# A minibinder against a betaproteobacterial TPR protein

The target is a tetratricopeptide repeat (TPR) protein from Betaproteobacteria, possibly one domain of it, and the binder is a helical protein of 84 residues. All structures and binding effects here are computed, not measured.

Target sequence: MKEKTLEEMLNVEELLHLALEASGRERYDLSIGYLKQAYAKACEEPDDVSMRPEIPFLLGAQYAQIKMFDDAKRWMREAVALNPQFDIAVFQLGLLEVLSGEQQAGEVTWAGLDYLPVEHALRSFRDGLLALSYERYGEAIEHLRQGLVTGLDNAPLLAEMQRILSNVEAQQATQPSDAEATPDGVSPESGAEAHILLTAYRT

Starting design: MSESEVLSEIFEILRLVFYILRKNGDFEKAEKLVEKYRKYFPPEDQELFDRTYNIFKEIYERNKKDGSGFSFFDIAKLLKILAR

This is the structural model for those sequences.
């Protein structure tokens, strides 16, 4: 009988579990390695042509954690291409696109959430983050609050949206300056906007 | 294969096993994985596998009972000392 390496014996499900275990230890380098092995094994199964969109989604998530945003977008795009109704992947891809300056691409991607019920938390969070990207802080706060009231079964996402909401609220409290007092020539492309969005995404 | 490489592979399998236990509480699935991967190791290394597995199992049961918060990293550090 031909001797197998450990890599050859681990199946896709086992590799996914190892990837999640490694990510929980913040070993994103190991997690990516396991996910790439899982991806390669899934591609080798021609009779099961259904590629699991979860594998490229998880790859995209790991790359985002280590701030390799071009790689993160590339993998998230594959996840969305495999299943355009993979709502969390659509949400994450749109966010990555907006945060990296691809505003129009992000808005097109996020339109893919419109099949969800109007009050769905992901739609509320999208609308809040769009408002934030346009420096409409009052609208952003309202939408983010609504999404948190509605909720969804994704505790890490809820925690991130709560943190973004708290940051925006804190900034408004220390600078209650009239955002409506702009149009006095202040450019909206300031580094403050980029800083807020990057801080919100990084955690 | 060096002893360091064998131990690394043992830890990899036990991380898989105990991740499944923490996530699902599924002892039957965990035992099937242990049986499957124990046989992967040559007979001379299976005693090291069994000893390491029993230590991981003892620590898992203590953490479940006490809620102590010990991580597998803390356990792995201790096992390096015990393995010598």
């Amino acid at each position: 009988m031909k001797e197998k390496t450990l890599e050859e014996m681990l199946n896709v499900e086992e590799l996914l579990h190892l990837a999640l275990e490694a990510s929980g230890r913040e070993r994103y380098d190991l997690s990516i390695g396991y996910l790439k092995q899982a991806y390669a094994k899934a591609c080798e199964e021609p009779d099961d042509v259904s590629m699991r969109p979860e594998i490229p989604f998880l790859l995209g998530a790991q790359y985002a954690q280590i701030k390799m945003f071009d790689d993160a977008k590339r993998w998230m795009r594959e996840a969305v291409a495999l299943n355009p109704q993979f709502d969390i992947a659509v949400f994450q891809l749109g966010l990555l696109e907006v945060l990296s300056g691809e505003q129009q691409a992000g808005e097109v991607t996020w339109a893919g959430l419109d099949y969800l019920p109007v009050e769905h938390a992901l739609r509320s969070f999208r609308d809040g983050l769009l408002a934030l990207s346009y420096e409409r802080y009052g609208e952003a706060i309202e939408h983010l609050r609504q999404g948190l009231v509605t909720g969804l079964d994704n505790a890490p996402l809820l925690a991130e949206m709560q943190r973004i909401l708290s940051n925006v609220e804190a900034q408004q409290a220390t600078q209650p300056s009239d955002a409506e007092a702009t149009p006095d020539g202040v450019s909206p492309e300031s580094g403050a906007e980029a800083h807020i969005l990057l801080t919100a995404y990084r955690t | 294969m060096s002893e360091s490489e064998v131990l690394s592979e043992i830890f990899e399998i036990l991380r898989l096993v105990f991740y499944i236990l923490r996530k699902n509480g599924d002892f039957e699935k965990a035992e099937k994985l242990v049986e499957k991967y124990r046989k992967y190791f040559p007979p001379e290394d299976q005693e090291l596998f069994d000893r390491t597995y029993n230590i991981f199992k003892e620590i898992y049961e203590r953490n479940k009972k006490d809620g102590s918060g010990f991580s597998f990293f803390d356990i792995a550090k201790l096992l390096k000392i015990l393995a010598r």

The binder rests on the target's N-terminal region. Its first helix lays Glu9, Glu12, Ile13, Arg15, Leu16, Tyr19 and Ile20 along a surface running from target Leu6 to Arg25 and taking in Tyr34. On its second helix, Lys29 and Lys36 form salt bridges with target Glu13 and Glu14, while Tyr37 and Tyr40 lie near target Leu6 and Met9. Each design mutates the current lead, initially this starting binder.

Design 1. If Tyr40 to Arg and Arg62 to Glu are introduced, the predicted verdict for binding is severe impairment. Tyr40, in helix 2, packs against target Thr5, Leu6 and Met9 and hydrogen-bonds to the Leu6 backbone, whereas Arg62, in helix 3, has no lasting contact. The variant cannot be placed confidently. Loss of the ring is the likelier cause, though neither mutation is isolated.

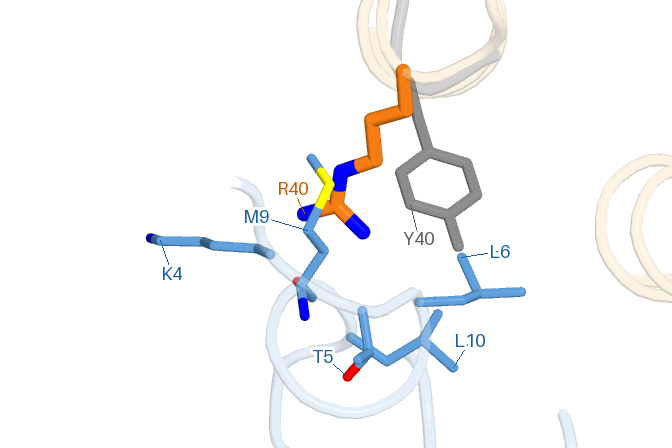
Tyr40 to Arg on the parent's pose, near target Thr5, Leu6 and Met9, with the old side chain gray, the new one orange and target residues blue. Here and below, any dashes link polar atoms that lie close in one sampled model; some don't hold up in repeat predictions, and the text doesn't count them.

Design 2. The computed binding outcome for Arg15 to Lys with Leu33 to Arg, against the current lead, is a large loss. Arg15, in helix 1, lies against target Glu21 and the like-charged Arg25; Leu33, in helix 2, rests on target Glu14. Although both new residues could pair with glutamate, no reliable pose emerges. Side-chain shape may matter more here than charge.

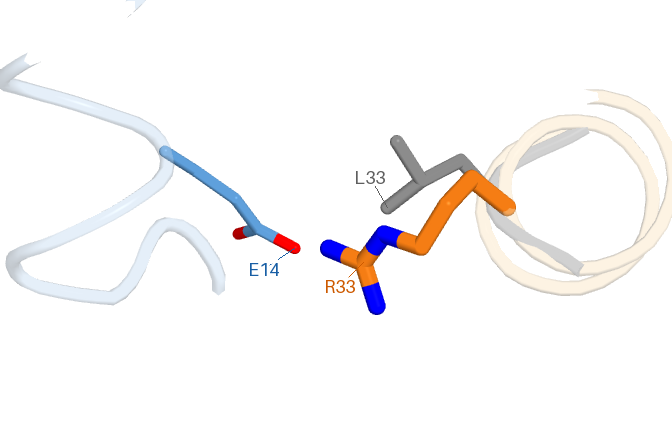
Leu33 to Arg on the parent's pose, beside target Glu14.

Design 3. The bottom line on Tyr19 to Glu with Tyr40 to Asn is much poorer predicted binding. Tyr19, in helix 1, covers target His17, Leu20 and Glu21, so glutamate would put acid beside acid. Asparagine is probably too short to replace the packing of Tyr40. Either could explain why the pose becomes uncertain.

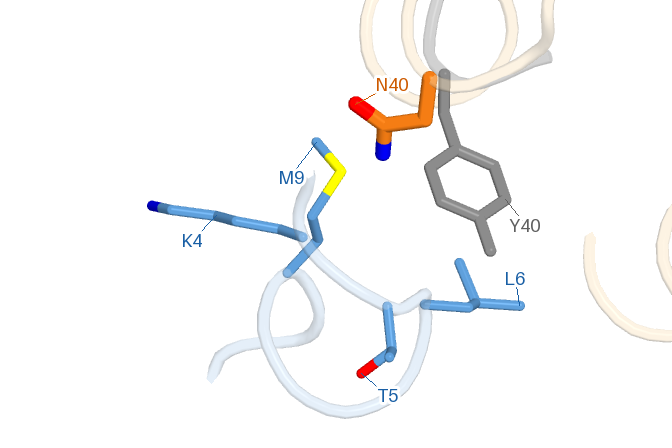
Tyr40 to Asn on the parent's pose, near target Lys4, Thr5, Leu6 and Met9.

Design 4. Introducing Leu16 to Gln is expected to lower binding sharply. Leu16 sits midway along helix 1, against target Glu14, His17 and Leu18, and this mutation alone leaves no credible pose. Glutamine is similar in size, which suggests that the site resists burying a polar amide.

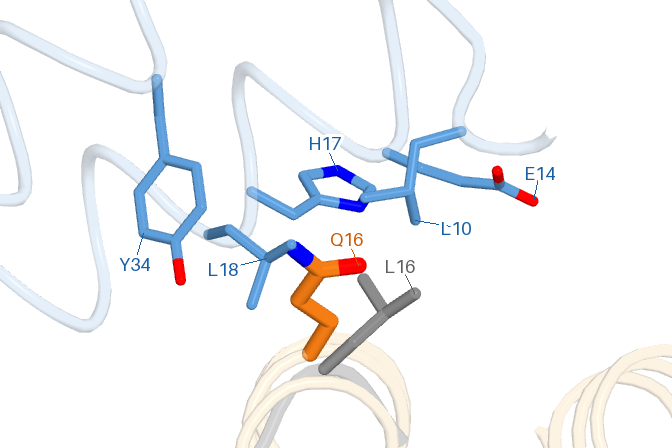
Leu16 to Gln on the parent's pose, among target Glu14, His17 and Leu18.

Design 5. The change is Leu16 to Asp with Ile20 to Ala, and the modelled hold on the target is far looser. Aspartate would bring negative charge into a nonpolar contact beside target Glu14, while alanine would shorten the helix 1 side chain touching target His17. No dependable complex results, and design 4 suggests that position 16 could suffice to explain it.

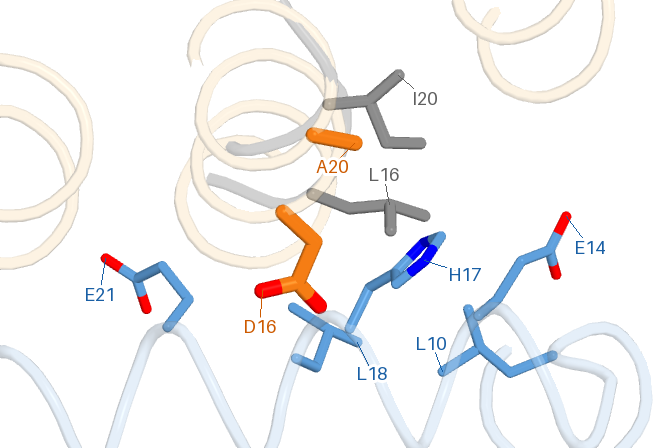
Leu16 to Asp and Ile20 to Ala on the parent's pose, near target Glu14, His17 and Leu18.

Design 6. If Tyr37 becomes Asp, the predicted verdict is major impairment. This helix 2 tyrosine packs against target Leu6, Met9, Leu10 and Glu14, and hydrogen-bonds to Glu14 and the Met9 backbone. With aspartate the binder has no well-defined placement, presumably because a short, charged group cannot cover that largely nonpolar patch.

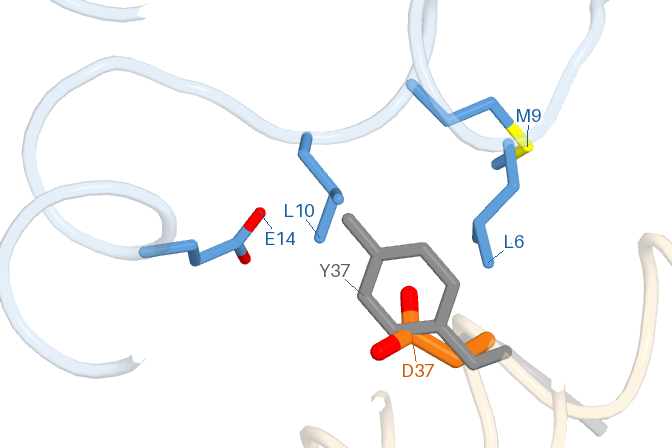
Tyr37 to Asp on the parent's pose, facing target Leu6, Met9, Leu10 and Glu14.

Design 7. For Tyr37 to Asn, the computed outcome relative to the current lead is a heavy loss. The pose is again unresolved. Asparagine is neutral, so repulsion from target Glu14 cannot be the whole explanation at this position; the ring and the reach of its hydroxyl appear important.

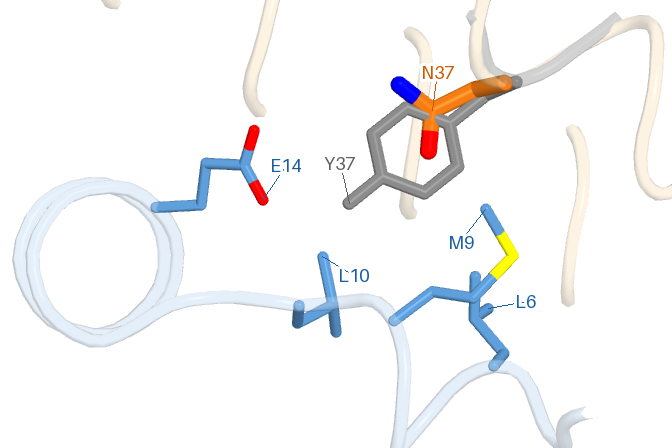
Tyr37 to Asn on the parent's pose, facing target Leu6, Met9, Leu10 and Glu14.

Design 8. The bottom line on Glu12 to Leu with Leu16 to Phe is far weaker predicted binding. Glu12, in helix 1, touches target Leu18 and Tyr34 and hydrogen-bonds to the latter. Both replacements are hydrophobic, yet no convincing pose is found. Phenylalanine may be too bulky for the space Leu16 fills, but the two effects cannot be separated.

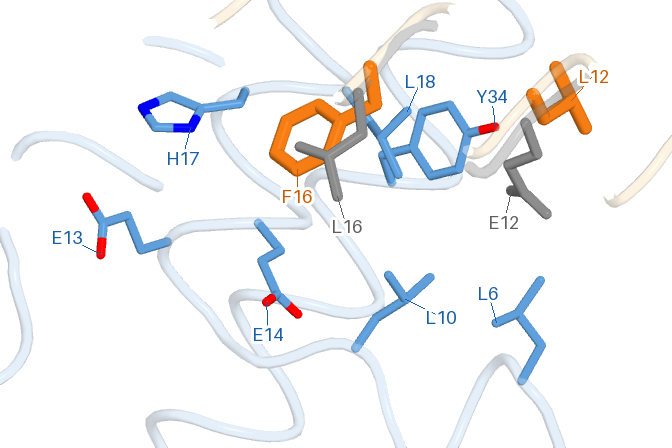
Glu12 to Leu and Leu16 to Phe on the parent's pose, near target His17, Leu18 and Tyr34.

Design 9. Introducing Ala76 to Asp is expected to raise binding. Position 76, in helix 4, has no persistent target contact before or after. Elsewhere, binder Pro42 gains packing against target Lys2, but the contacts do not show how the mutation helps. This design becomes the current lead.

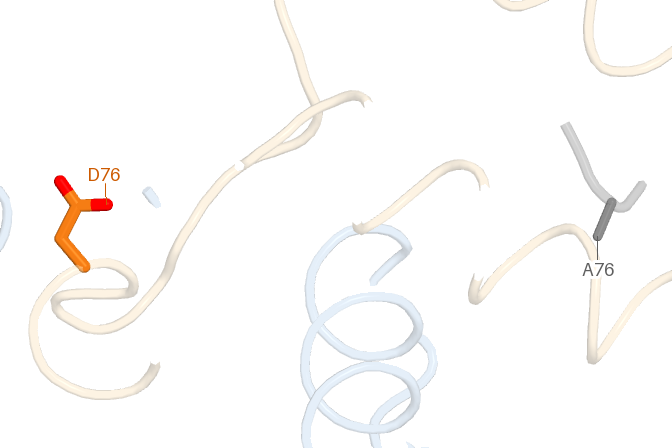
Ala76 to Asp, with the parent laid onto the variant's pose and no target residue close enough to draw.

Design 10. The change is Met1 to Val with Phe70 to Met, and the modelled hold is about the same. Binder Met1 only grazes target Lys2, a touch that valine gives up, and position 70 stays clear of the target. Both loop positions seem peripheral, and the current lead stands.

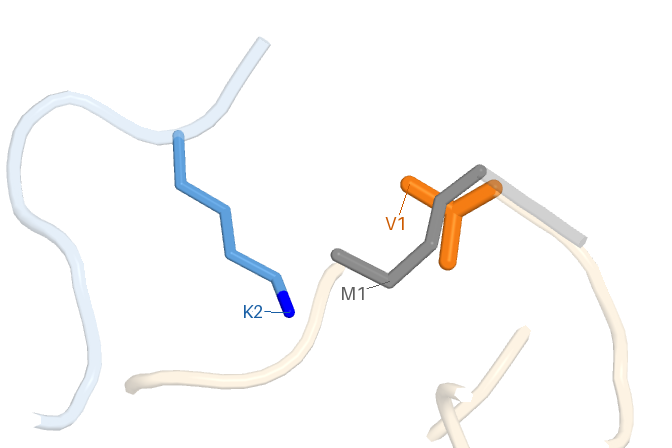
Binder Met1 to Val, near target Lys2.

Design 11. If Ile20 to Thr and Lys36 to Leu are introduced, the predicted verdict is severe impairment. Threonine makes the contact with target His17 smaller and more polar. Lys36 leans on target Met9 and pairs with Glu14, a salt bridge leucine cannot make. The binder's placement becomes unreliable, and either mutation may be responsible.

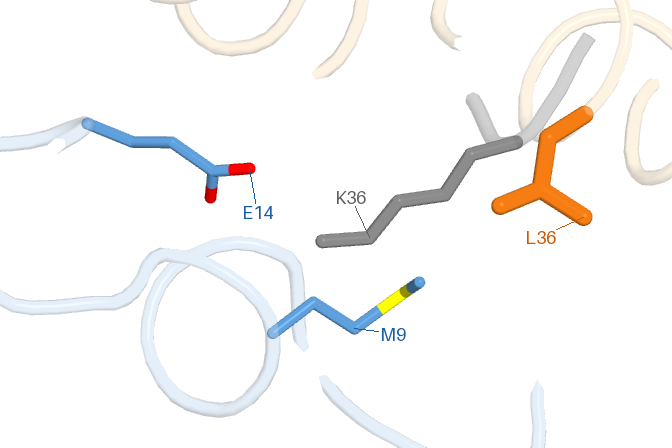
Lys36 to Leu on the parent's pose, beside target Met9 and Glu14.

Design 12. Compared with the current lead, the computed outcome for Ile20 to Ala with Tyr37 to Glu is a large loss. No trustworthy pose remains. Glutamate reaches farther than aspartate but still offers no ring to target Leu6, Met9 and Leu10. Given designs 6 and 7, this says little about trimming Ile20 away from target His17.

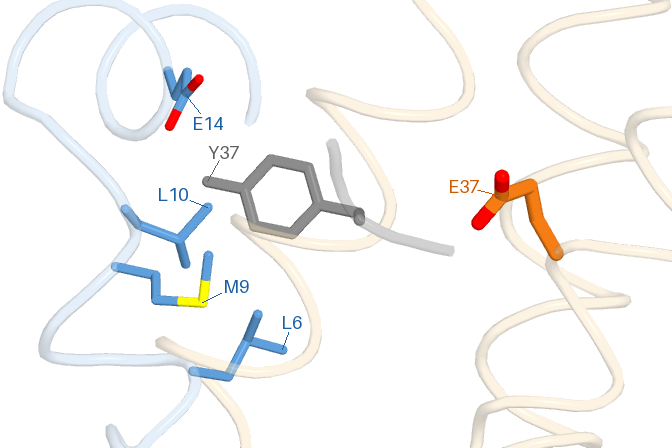
Tyr37 to Glu on the parent's pose, facing target Leu6, Met9, Leu10 and Glu14.

Design 13. The bottom line on Tyr19 to Glu with Phe41 to Gln is much poorer predicted binding, with no settled pose. Phe41, in a loop, merely brushes target Lys2, so suspicion falls on losing the Tyr19 ring over target His17, Leu20 and Glu21. Phe41 could, however, also support the binder's own fold.

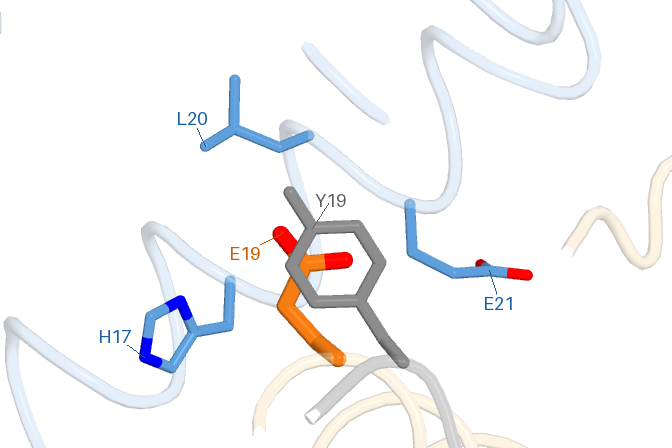
Tyr19 to Glu on the parent's pose, against target His17, Leu20 and Glu21.

Design 14. Introducing Asp74 to Ser is expected to lower binding. Neither residue makes a lasting target contact from helix 4. Binder Tyr40 even gains a hydrogen bond to the backbone of target Lys4, so the contacts leave the decline unexplained, and Asp74 stays.

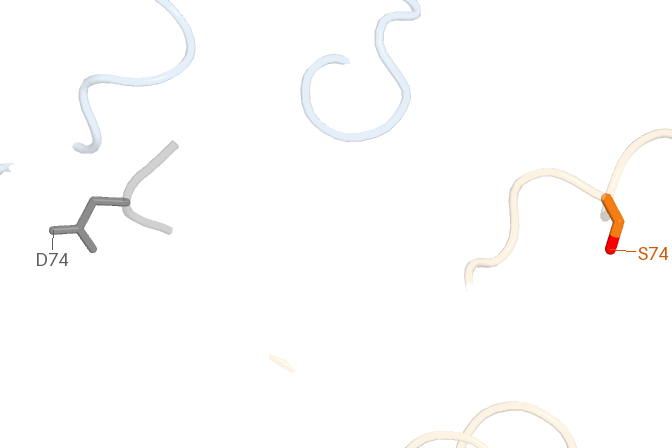
Asp74 to Ser, with the parent laid onto the variant's pose and no target residue within drawing range.

Design 15. The change is Tyr40 to Gly, and the modelled hold is far looser. In the current lead the ring lies against target Lys2, Thr5, Leu6 and Met9; without it the pose is uncertain. Glycine may also weaken the helix, but the arginine and asparagine designs are consistent with a need for the ring itself.

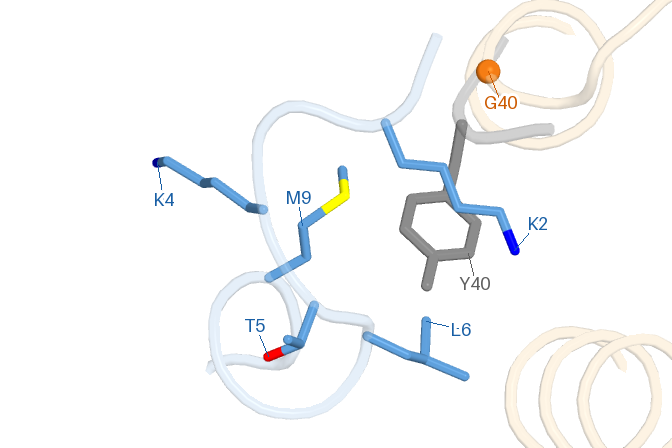
Tyr40 to Gly on the parent's pose, near target Lys2, Thr5, Leu6 and Met9.

Design 16. If Ser4 to Arg and Phe73 to Asp are introduced, the predicted verdict is improvement. Position 4, in helix 1, has no regular target contact in either form. In helix 4, Asp73 just reaches target Arg25, which Phe73 did not. Charge attraction is plausible, but the contact is slight and neither mutation is isolated. Both pass into the current lead.

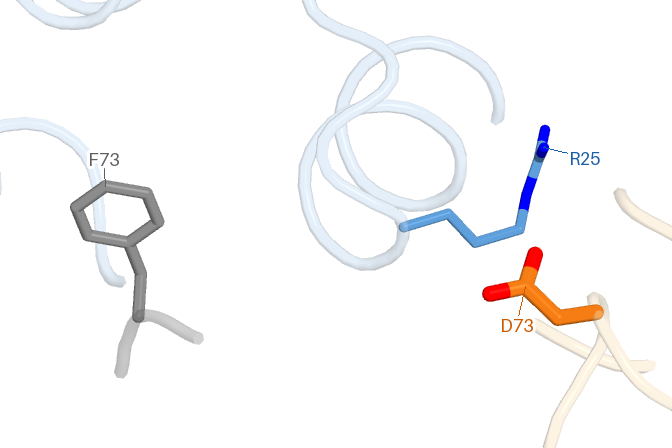
Phe73 to Asp near target Arg25, with the parent laid onto the variant's pose.

Design 17. The computed outcome for Glu12 to Trp with Tyr40 to Thr, against the current lead, is a heavy loss. Tryptophan may crowd the space Glu12 occupies among target Leu6, Leu18 and Tyr34. Yet threonine removes the Tyr40 ring, which could by itself explain the lack of a reliable pose.

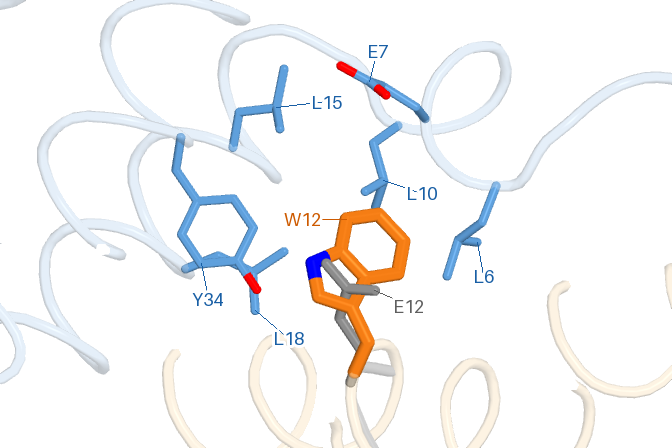
Glu12 to Trp on the parent's pose, among target Leu6, Leu18 and Tyr34.

Design 18. The bottom line on Glu12 to Ile with Asn24 to Leu is improved predicted binding. Ile12 keeps the packing on target Leu6 and Leu18 but gives up Tyr34 and its hydrogen bond. Leu24, also in helix 1, lightly touches target His17, where asparagine had no lasting contact. A compact nonpolar residue plausibly suits the target's leucines, though the credit belongs to the pair. Both are kept.

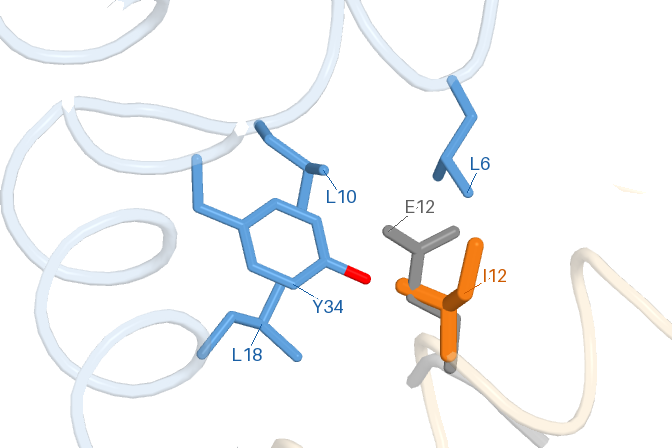
Glu12 to Ile, near target Leu6, Leu10, Leu18 and Tyr34.

The best design is design 18, which carries Arg4, Ile12, Leu24, Asp73 and Asp76. It has a confidently modelled interface and is predicted to bind far better than the starting design.

Final design: MSEREVLSEIFIILRLVFYILRKLGDFEKAEKLVEKYRKYFPPEDQELFDRTYNIFKEIYERNKKDGSGFSFDDIDKLLKILAR

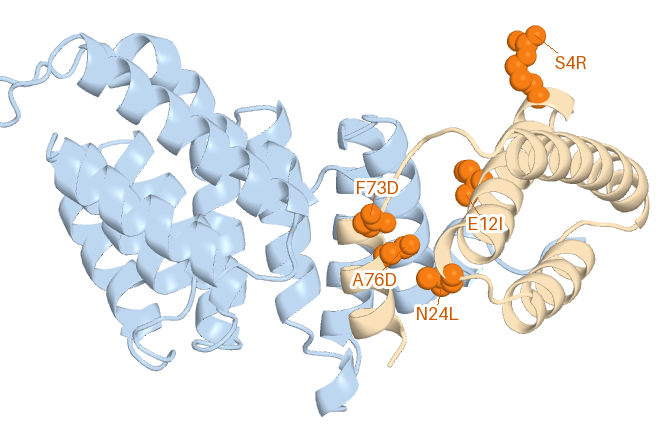
The final complex, with the target pale blue, the binder pale orange and side chains that differ from the start as orange spheres.

The predictions favor a binder that covers the target's nonpolar N-terminal surface with well-fitted side chains. The firmest evidence, from single mutations, is for leucine at binder position 16, against target His17 and Leu18, and tyrosines at 37 and 40, which pack around target Leu6 and Met9 while hydrogen-bonding to the backbone. Paired mutations give weaker support to aromatic Tyr19 and aliphatic Ile12, Ile20 and Leu33.

Around this core, the favored design matches charges: binder Lys29, Lys36 and Arg15 pair with target Glu13, Glu14 and Glu21, respectively, and binder Glu9 with target Lys2. Aspartates at 73, 74 and 76 are also favored, for reasons the contacts largely leave open. The changes to avoid are polar or charged replacements for Leu16, loss of the interface tyrosines and, less certainly, bulky rings at positions 12 and 16.